# Substitutions in a minibinder against arsenate reductase

A tyrosine in a loop near the C-terminus marks this site on arsenate reductase from Pseudomonadota, an enzyme that reduces arsenate to arsenite. The starting minibinder, 94 residues long, met the site with two helices and an acidic loop.

Target: MLKEYKATIYHNPACGTSRNVLKVMEDAGYQVEIIEYLKTGWNKEVLTSLLEQAGLTPKSALRVNKTPAESLGLTAENVKEKQILDAMIQYPELVNRPLVKTDRGVKMCRPSEQVLSLLEIWPQGPYYKEDGEMMIDEHNQIVNSSK

Starting binder: QEEDEEDENEDGEDDEDDDTPEQRRRRARRRFRIIMQHFRRRIQYYRMRFRRAAGEGGDDAEEIYAEIRRNFQYFIKMFERLIEEWRELQEEEQ

Co-folded model of the target and the binder:
Amino acid sequence: MLKEYKATIYHNPACGTSRNVLKVMEDAGYQVEIIEYLKTGWNKEVLTSLLEQAGLTPKSALRVNKTPAESLGLTAENVKEKQILDAMIQYPELVNRPLVKTDRGVKMCRPSEQVLSLLEIWPQGPYYKEDGEMMIDEHNQIVNSSK
Amino acid sequence: QEEDEEDENEDGEDDEDDDTPEQRRRRARRRFRIIMQHFRRRIQYYRMRFRRAAGEGGDDAEEIYAEIRRNFQYFIKMFERLIEEWRELQEEEQ
């Protein structure tokens, strides 16, 4: 029988990175459960587990720009991780995006190429992001975007 | 050794929920320019690949054609999405 490739994405459709990640998973053939966390909010236990599996802390997963993170004091040097996590439950936009879970694990996929390590299968290269930037090259390798 | 603003602008431009129609149109025009820039680079790449194959007996012509077709189909779909987005913005103004 055909093997099914399943994933979950904690998705923000307004975010370019989140859209690129979802698209490449779909084009690879994954059956993707889409959770719009800005609408559902976060369950504290689920978010804690996702961050731990991703090797992240609330602080390292904190989205600062275009959120109330600074006004809430979450960027201060002495802020506690629990304080950040509690704020993330009240303000879901404080969690960076997208978090992705597959059978291979959980990862914060920023930049979008980071999702490729979670995928057993990829679209054939060359493969492009929505703005035409290459994600997978003609040799089926990740294009490194650091320059 | 501070982390960069890694969640900003790394994969292009985010939408803003409270953008005015004019801001969204400006964003769509920027996206078009960026896509065209990448498209031109791929045209140049395949121009060079084709020249090498013809002159040096490199890659099989059938392989080059298949890759060109696949590659340009991505860009066609990118332009189709922009046109659809632009059409939706026009309808909202009515």

All structures were modelled, and every verdict on binding came from calculation rather than measurement. That tyrosine, the target's Tyr128, lay against both binder helices. Each mutant was built on and compared with the working design, the best so far. Substituted residues always belong to the binder, and their contact partners to the target.

## I34R

Ile34, in the first helix, rested against the target's Asp131. The arginine mutant was a better predicted binder and became the working design. Arg34 kept the packing and added a salt bridge, suggesting that a positive charge suited this carboxylate better than a hydrocarbon did.

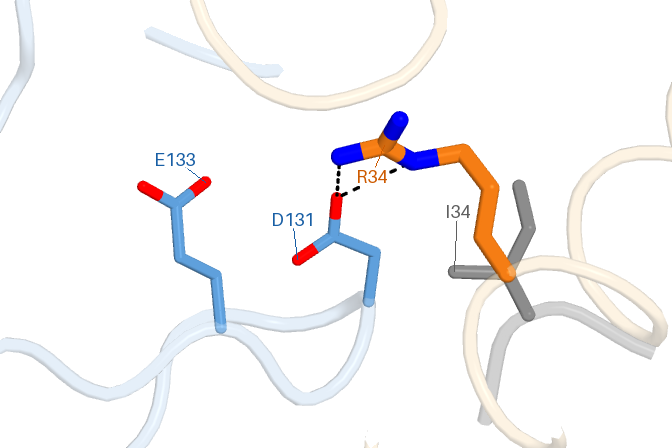
I34R beside Asp131 and Glu133, with the old side chain gray, the new one orange and target residues blue. In every panel, a dashed line is a polar contact in that particular model; some don't hold up in repeat predictions, and the text doesn't count them.

## D15W/N71L

Loop residue Asp15 made a backbone hydrogen bond with the target's Ala14 and a salt bridge with Arg19; Asn71, in the second helix, hydrogen-bonded to Tyr128. Predicted binding was far weaker, and no reliable complex emerged. Both substitutions removed polar partners, so either could have been responsible.

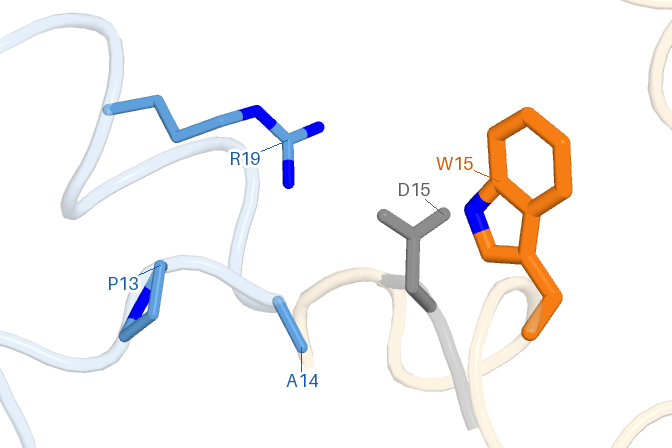
D15W near the target's Pro13, Ala14 and Arg19.

## E10D/R31K/I35V/Y74E

Glu10 paired with the target's Arg110, Arg31 sat near the like-charged Arg19, Ile35 touched Asp131, and Tyr74 lay against Tyr127 and Tyr128. The mutant was inferior by the score. Asp10 kept its salt bridge, Lys31 gained one with Glu130, and Val35 still touched Asp131. However, Glu74 lost Tyr127 and the binder loop lost hydrogen bonds to Gly16 and Thr17, which perhaps outweighed the gains.

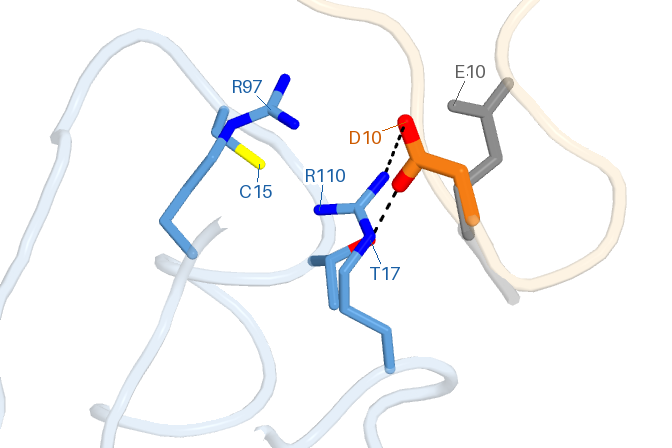
E10D among the target's Cys15, Thr17, Arg97 and Arg110.

## D7E

Asp7, in the loop, had no lasting partner. Lengthening it gave a poorer predicted binder. Glu7 found no partner either, but the binder shifted and its loop lost contacts with the target's Arg110 and Thr17. Any effect was presumably indirect.

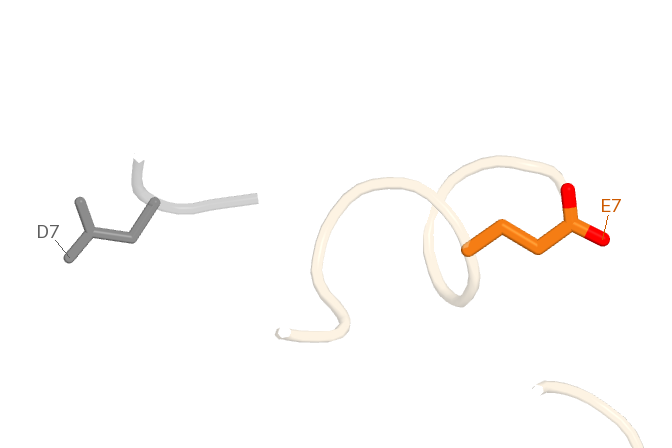
D7E, with the old binder overlaid on the new pose and no target residue near enough to draw.

## N9E/R27F/A28L/R42A

Asn9 touched the target's Arg110, while Arg27 and Ala28 had no steady partners. Arg42, in the first helix, hydrogen-bonded to Tyr128, lay against Met134 and paired with Glu138. This mutant was expected to be a much weaker binder. Of the new residues, only Phe27 even grazed the target, and the binder moved, rearranging its loop contacts. No single substitution could be blamed.

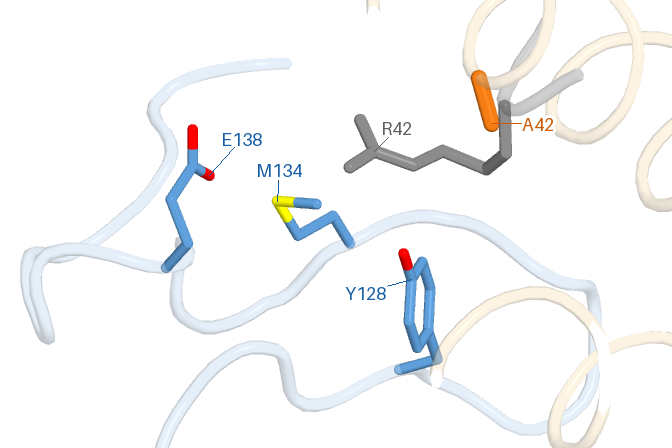
R42A beside the target's Tyr128, Met134 and Glu138.

## E8F/R31Q/R34Q/R42N

Glu8 had no steady partner, Arg31 was near the target's Arg19, and Arg34 and Arg42 formed salt bridges with Asp131 and Glu138. The score was far inferior, and the binder could not be placed with confidence. Removing three positive charges together may have spoiled the match to this acidic target loop.

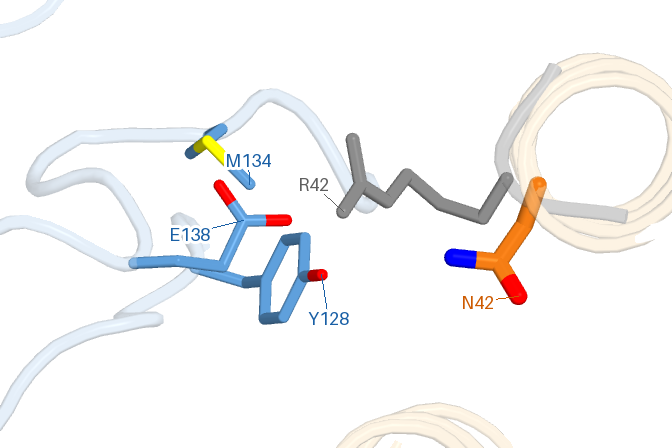
R42N overlaid on the earlier pose, near the target's Tyr128, Met134 and Glu138.

## E67D/Y74L

In the second helix, Glu67 lay near the target's like-charged Glu138, and Tyr74 contacted Tyr127 and Tyr128. The result was a much poorer predicted binder with no dependable pose. Leucine offers neither a ring nor a polar tip, which may have mattered, although its effect was not separated from that of Asp67.

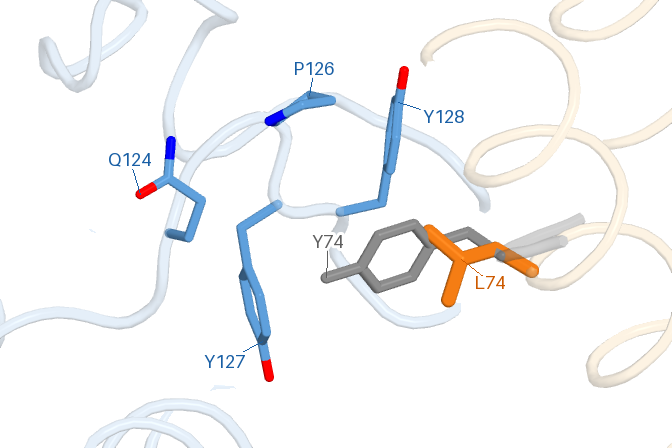
Y74L overlaid on the earlier pose, beside the target's Gln124, Pro126, Tyr127 and Tyr128.

## D11T/Y74I

Asp11 hydrogen-bonded to the target's Thr17, Asn20 and Ser112 and paired with Lys129; Tyr74 lay on the two tyrosines. Predicted binding weakened. In a shifted pose, Ile74 touched Pro126 and Tyr128, while Thr11 held nothing steadily. Losing the carboxylate from that polar pocket was a plausible cause.

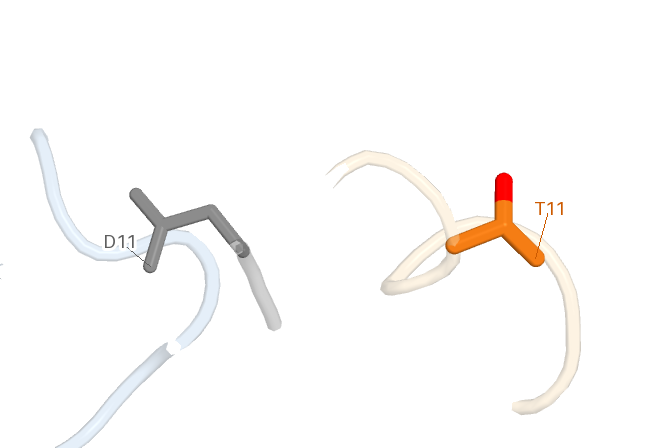
D11T, with the old binder overlaid on the new pose and no target residue within drawing range.

## E8Q/R31H/H38Q/M78Q

Glu8 was free and Arg31 neighbored the target's Arg19. His38, in the first helix, covered Gly132 and Glu133, and Met78, in the second, covered Tyr128 and Gly132. The mutant was expected to bind far more weakly and had no credible pose. Trading methionine for a polar amide may have loosened the packing, but the substitutions could not be disentangled.

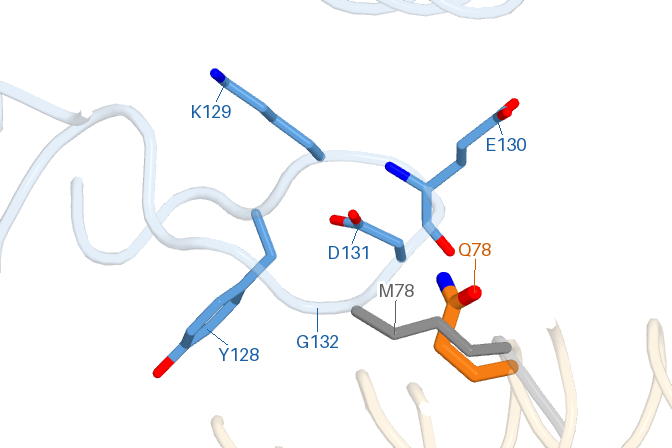
M78Q overlaid on the earlier pose, along target residues Tyr128 to Gly132.

## E67T

Glu67 sat near the target's Glu138, a potential repulsion. The threonine mutant was inferior by the score. Thr67 packed against Glu138, and the binder's Glu10 gained a salt bridge with Arg97, so the contacts did not explain the decline.

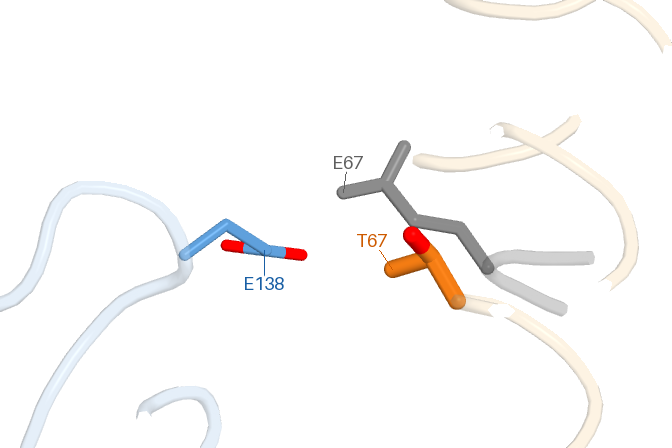
E67T next to the target's Glu138.

## D15M/E67K

Asp15 held the target's Ala14 and Arg19, and Glu67 still faced Glu138. Predicted binding fell steeply, leaving no trustworthy complex. Lysine might have complemented Glu138, but, as with D15W/N71L, the loop had lost an acid beside a basic target residue, a possible common cause.

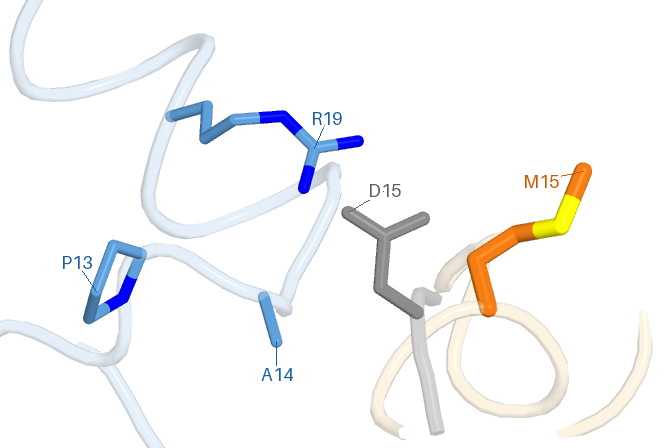
D15M near the target's Pro13, Ala14 and Arg19.

## N9E/H38N/Y74Q/M78N

Asn9 touched the target's Arg110, while His38, Tyr74 and Met78 lined the stretch from Tyr127 to Glu133. This was a poorer predicted binder. The pose changed: Asn38 and Asn78 hydrogen-bonded to the backbones of Asp131 and Glu130, but Glu9 and Gln74 had no steady partners. The new bonds apparently did not repay the lost packing on Tyr128 and the disturbed binder loop.

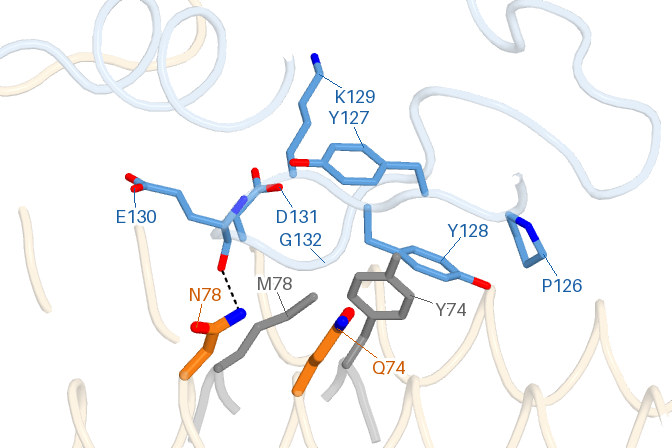
M78N and Y74Q along target residues Pro126 to Gly132.

## R42M/Y74A

Arg42 and Tyr74 both contacted the target's Tyr128, from different helices. The mutant was far inferior by the score, and its placement was uncertain. Changing both together probably left that ring with too little support.

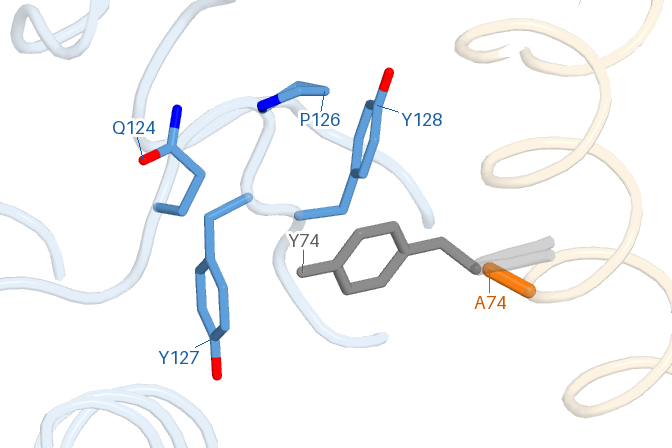
Y74A overlaid on the earlier pose, beside the target's Gln124, Pro126, Tyr127 and Tyr128.

## D7E/G12E/H38R/Y74Q

Asp7 was free, Gly12 brushed the target around Gly16 and Asp131, His38 covered Gly132 and Glu133, and Tyr74 lay on the tyrosines. Predicted binding was stronger, and this mutant became the working design.

The binder repositioned. Arg38 kept the packing and added a salt bridge and a hydrogen bond to Asp131. Gln74 stayed against both tyrosines and hydrogen-bonded to the backbones of Pro126 and Tyr128. Glu7 remained free and Glu12 only skimmed Thr17 and Arg110. Since D7E and Y74Q had each appeared in poorer mutants, the gain probably depended on the combination.

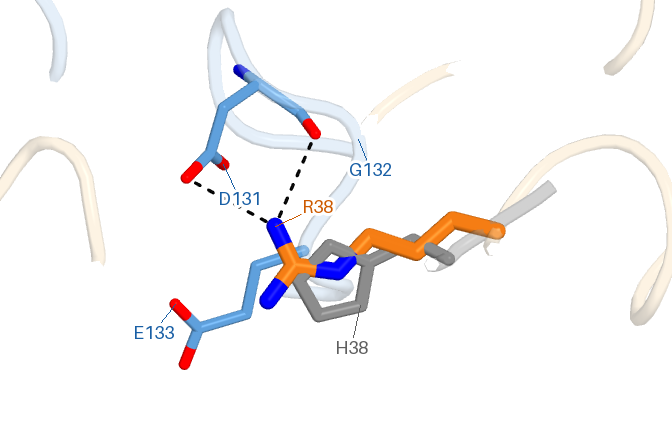
H38R against the target's Asp131, Gly132 and Glu133.

## E10G/Q90L

Glu10 now paired with the target's Arg19 but also pressed against the acidic Glu130 and Asp131; Gln90, in the second helix, had no partner. The mutant was superior by the score and was carried forward. Gly10 made only glancing contact and Leu90 none, while the binder's Glu13 and Asp14 gained hydrogen bonds to the backbones of Gly16 and Thr17. Less repulsion and more flexibility may have let the loop settle.

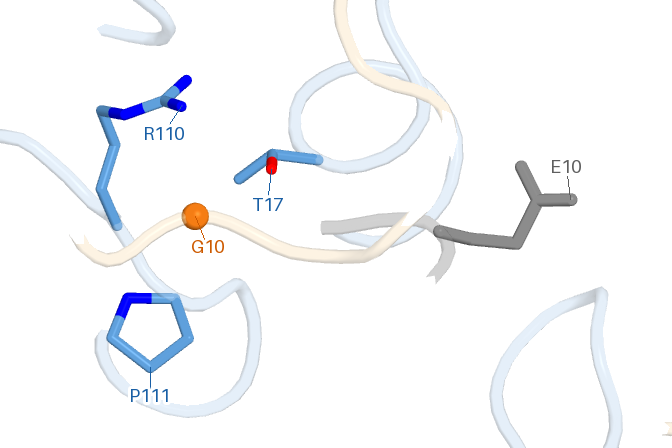
E10G, with the old binder overlaid on the new pose, near the target's Thr17, Arg110 and Pro111.

## R42A/N71V

Arg42 and Asn71 each hydrogen-bonded to the target's Tyr128, and Arg42 also contacted Met134 and Glu138. The mutant was expected to be a stronger binder and replaced the working design. Ala42 scarcely reached Tyr128, Val71 packed against both it and Pro126, and the binder's Arg81 gained a salt bridge with Glu130. Nonpolar packing on the rings may have compensated for the lost polar contacts. Arg42 was dispensable in this setting.

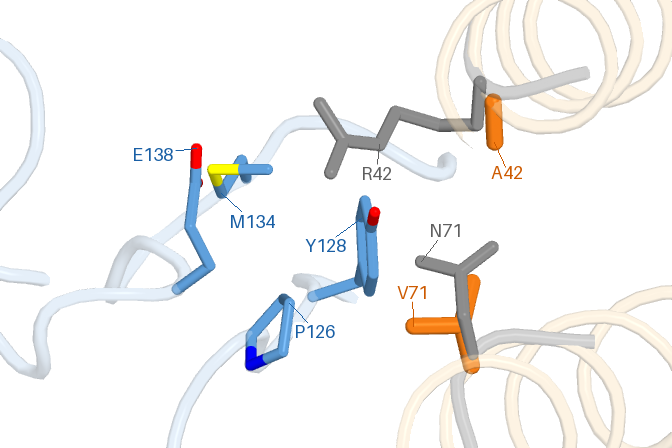
R42A and N71V around the target's Pro126, Tyr128, Met134 and Glu138.

## What the target wants from a binder

The last mutant was the best overall, a far better predicted binder than the start, with a confidently modelled interface. It carried D7E/E10G/G12E/I34R/H38R/R42A/N71V/Y74Q/Q90L.

Final binder: QEEDEEEENGDEEDDEDDDTPEQRRRRARRRFRRIMQRFRRAIQYYRMRFRRAAGEGGDDAEEIYAEIRRVFQQFIKMFERLIEEWRELLEEEQ

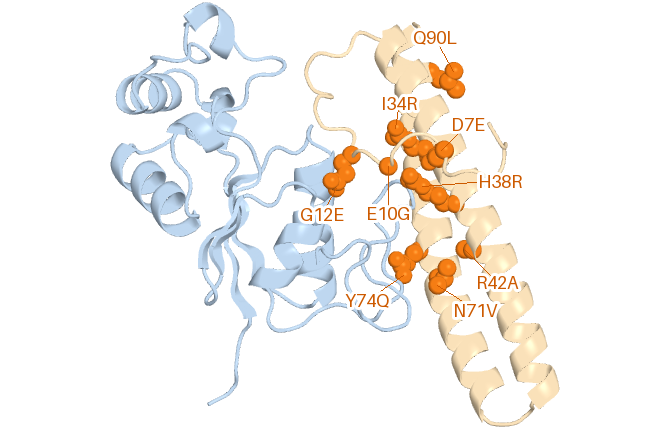
The final complex, with the target pale blue, the binder pale orange and the substituted side chains as orange spheres.

The predictions favored an acidic binder loop against the target's basic and polar groups. Glu12 ended in the pocket once held by Asp11, contacting the target's Thr17, Asn20, Ser112 and Lys129. Asp14 paired with Arg110, Asp15 with Arg63 and Arg97, Glu16 with Arg19, and Asp19 with Lys66.

Around the target's Tyr128, the models favored nonpolar packing from Val71, Phe75 and Met78, with Gln74 hydrogen-bonding to the backbone. The acidic stretch that follows suited arginine: the binder's Arg31 and Arg81 paired with Glu130, and Arg38 hydrogen-bonded to the backbone of Asp131. Arg34 helped when introduced but had no steady contact in the final model.

The predictions argued against hydrophobic replacements for Asp15, removing the acid from the Thr17 pocket, stripping several arginines at once, and leucine, isoleucine, alanine or glutamate at position 74. These lessons came from combined substitutions and remain tentative; Glu67, by contrast, was preferred to threonine in a direct comparison.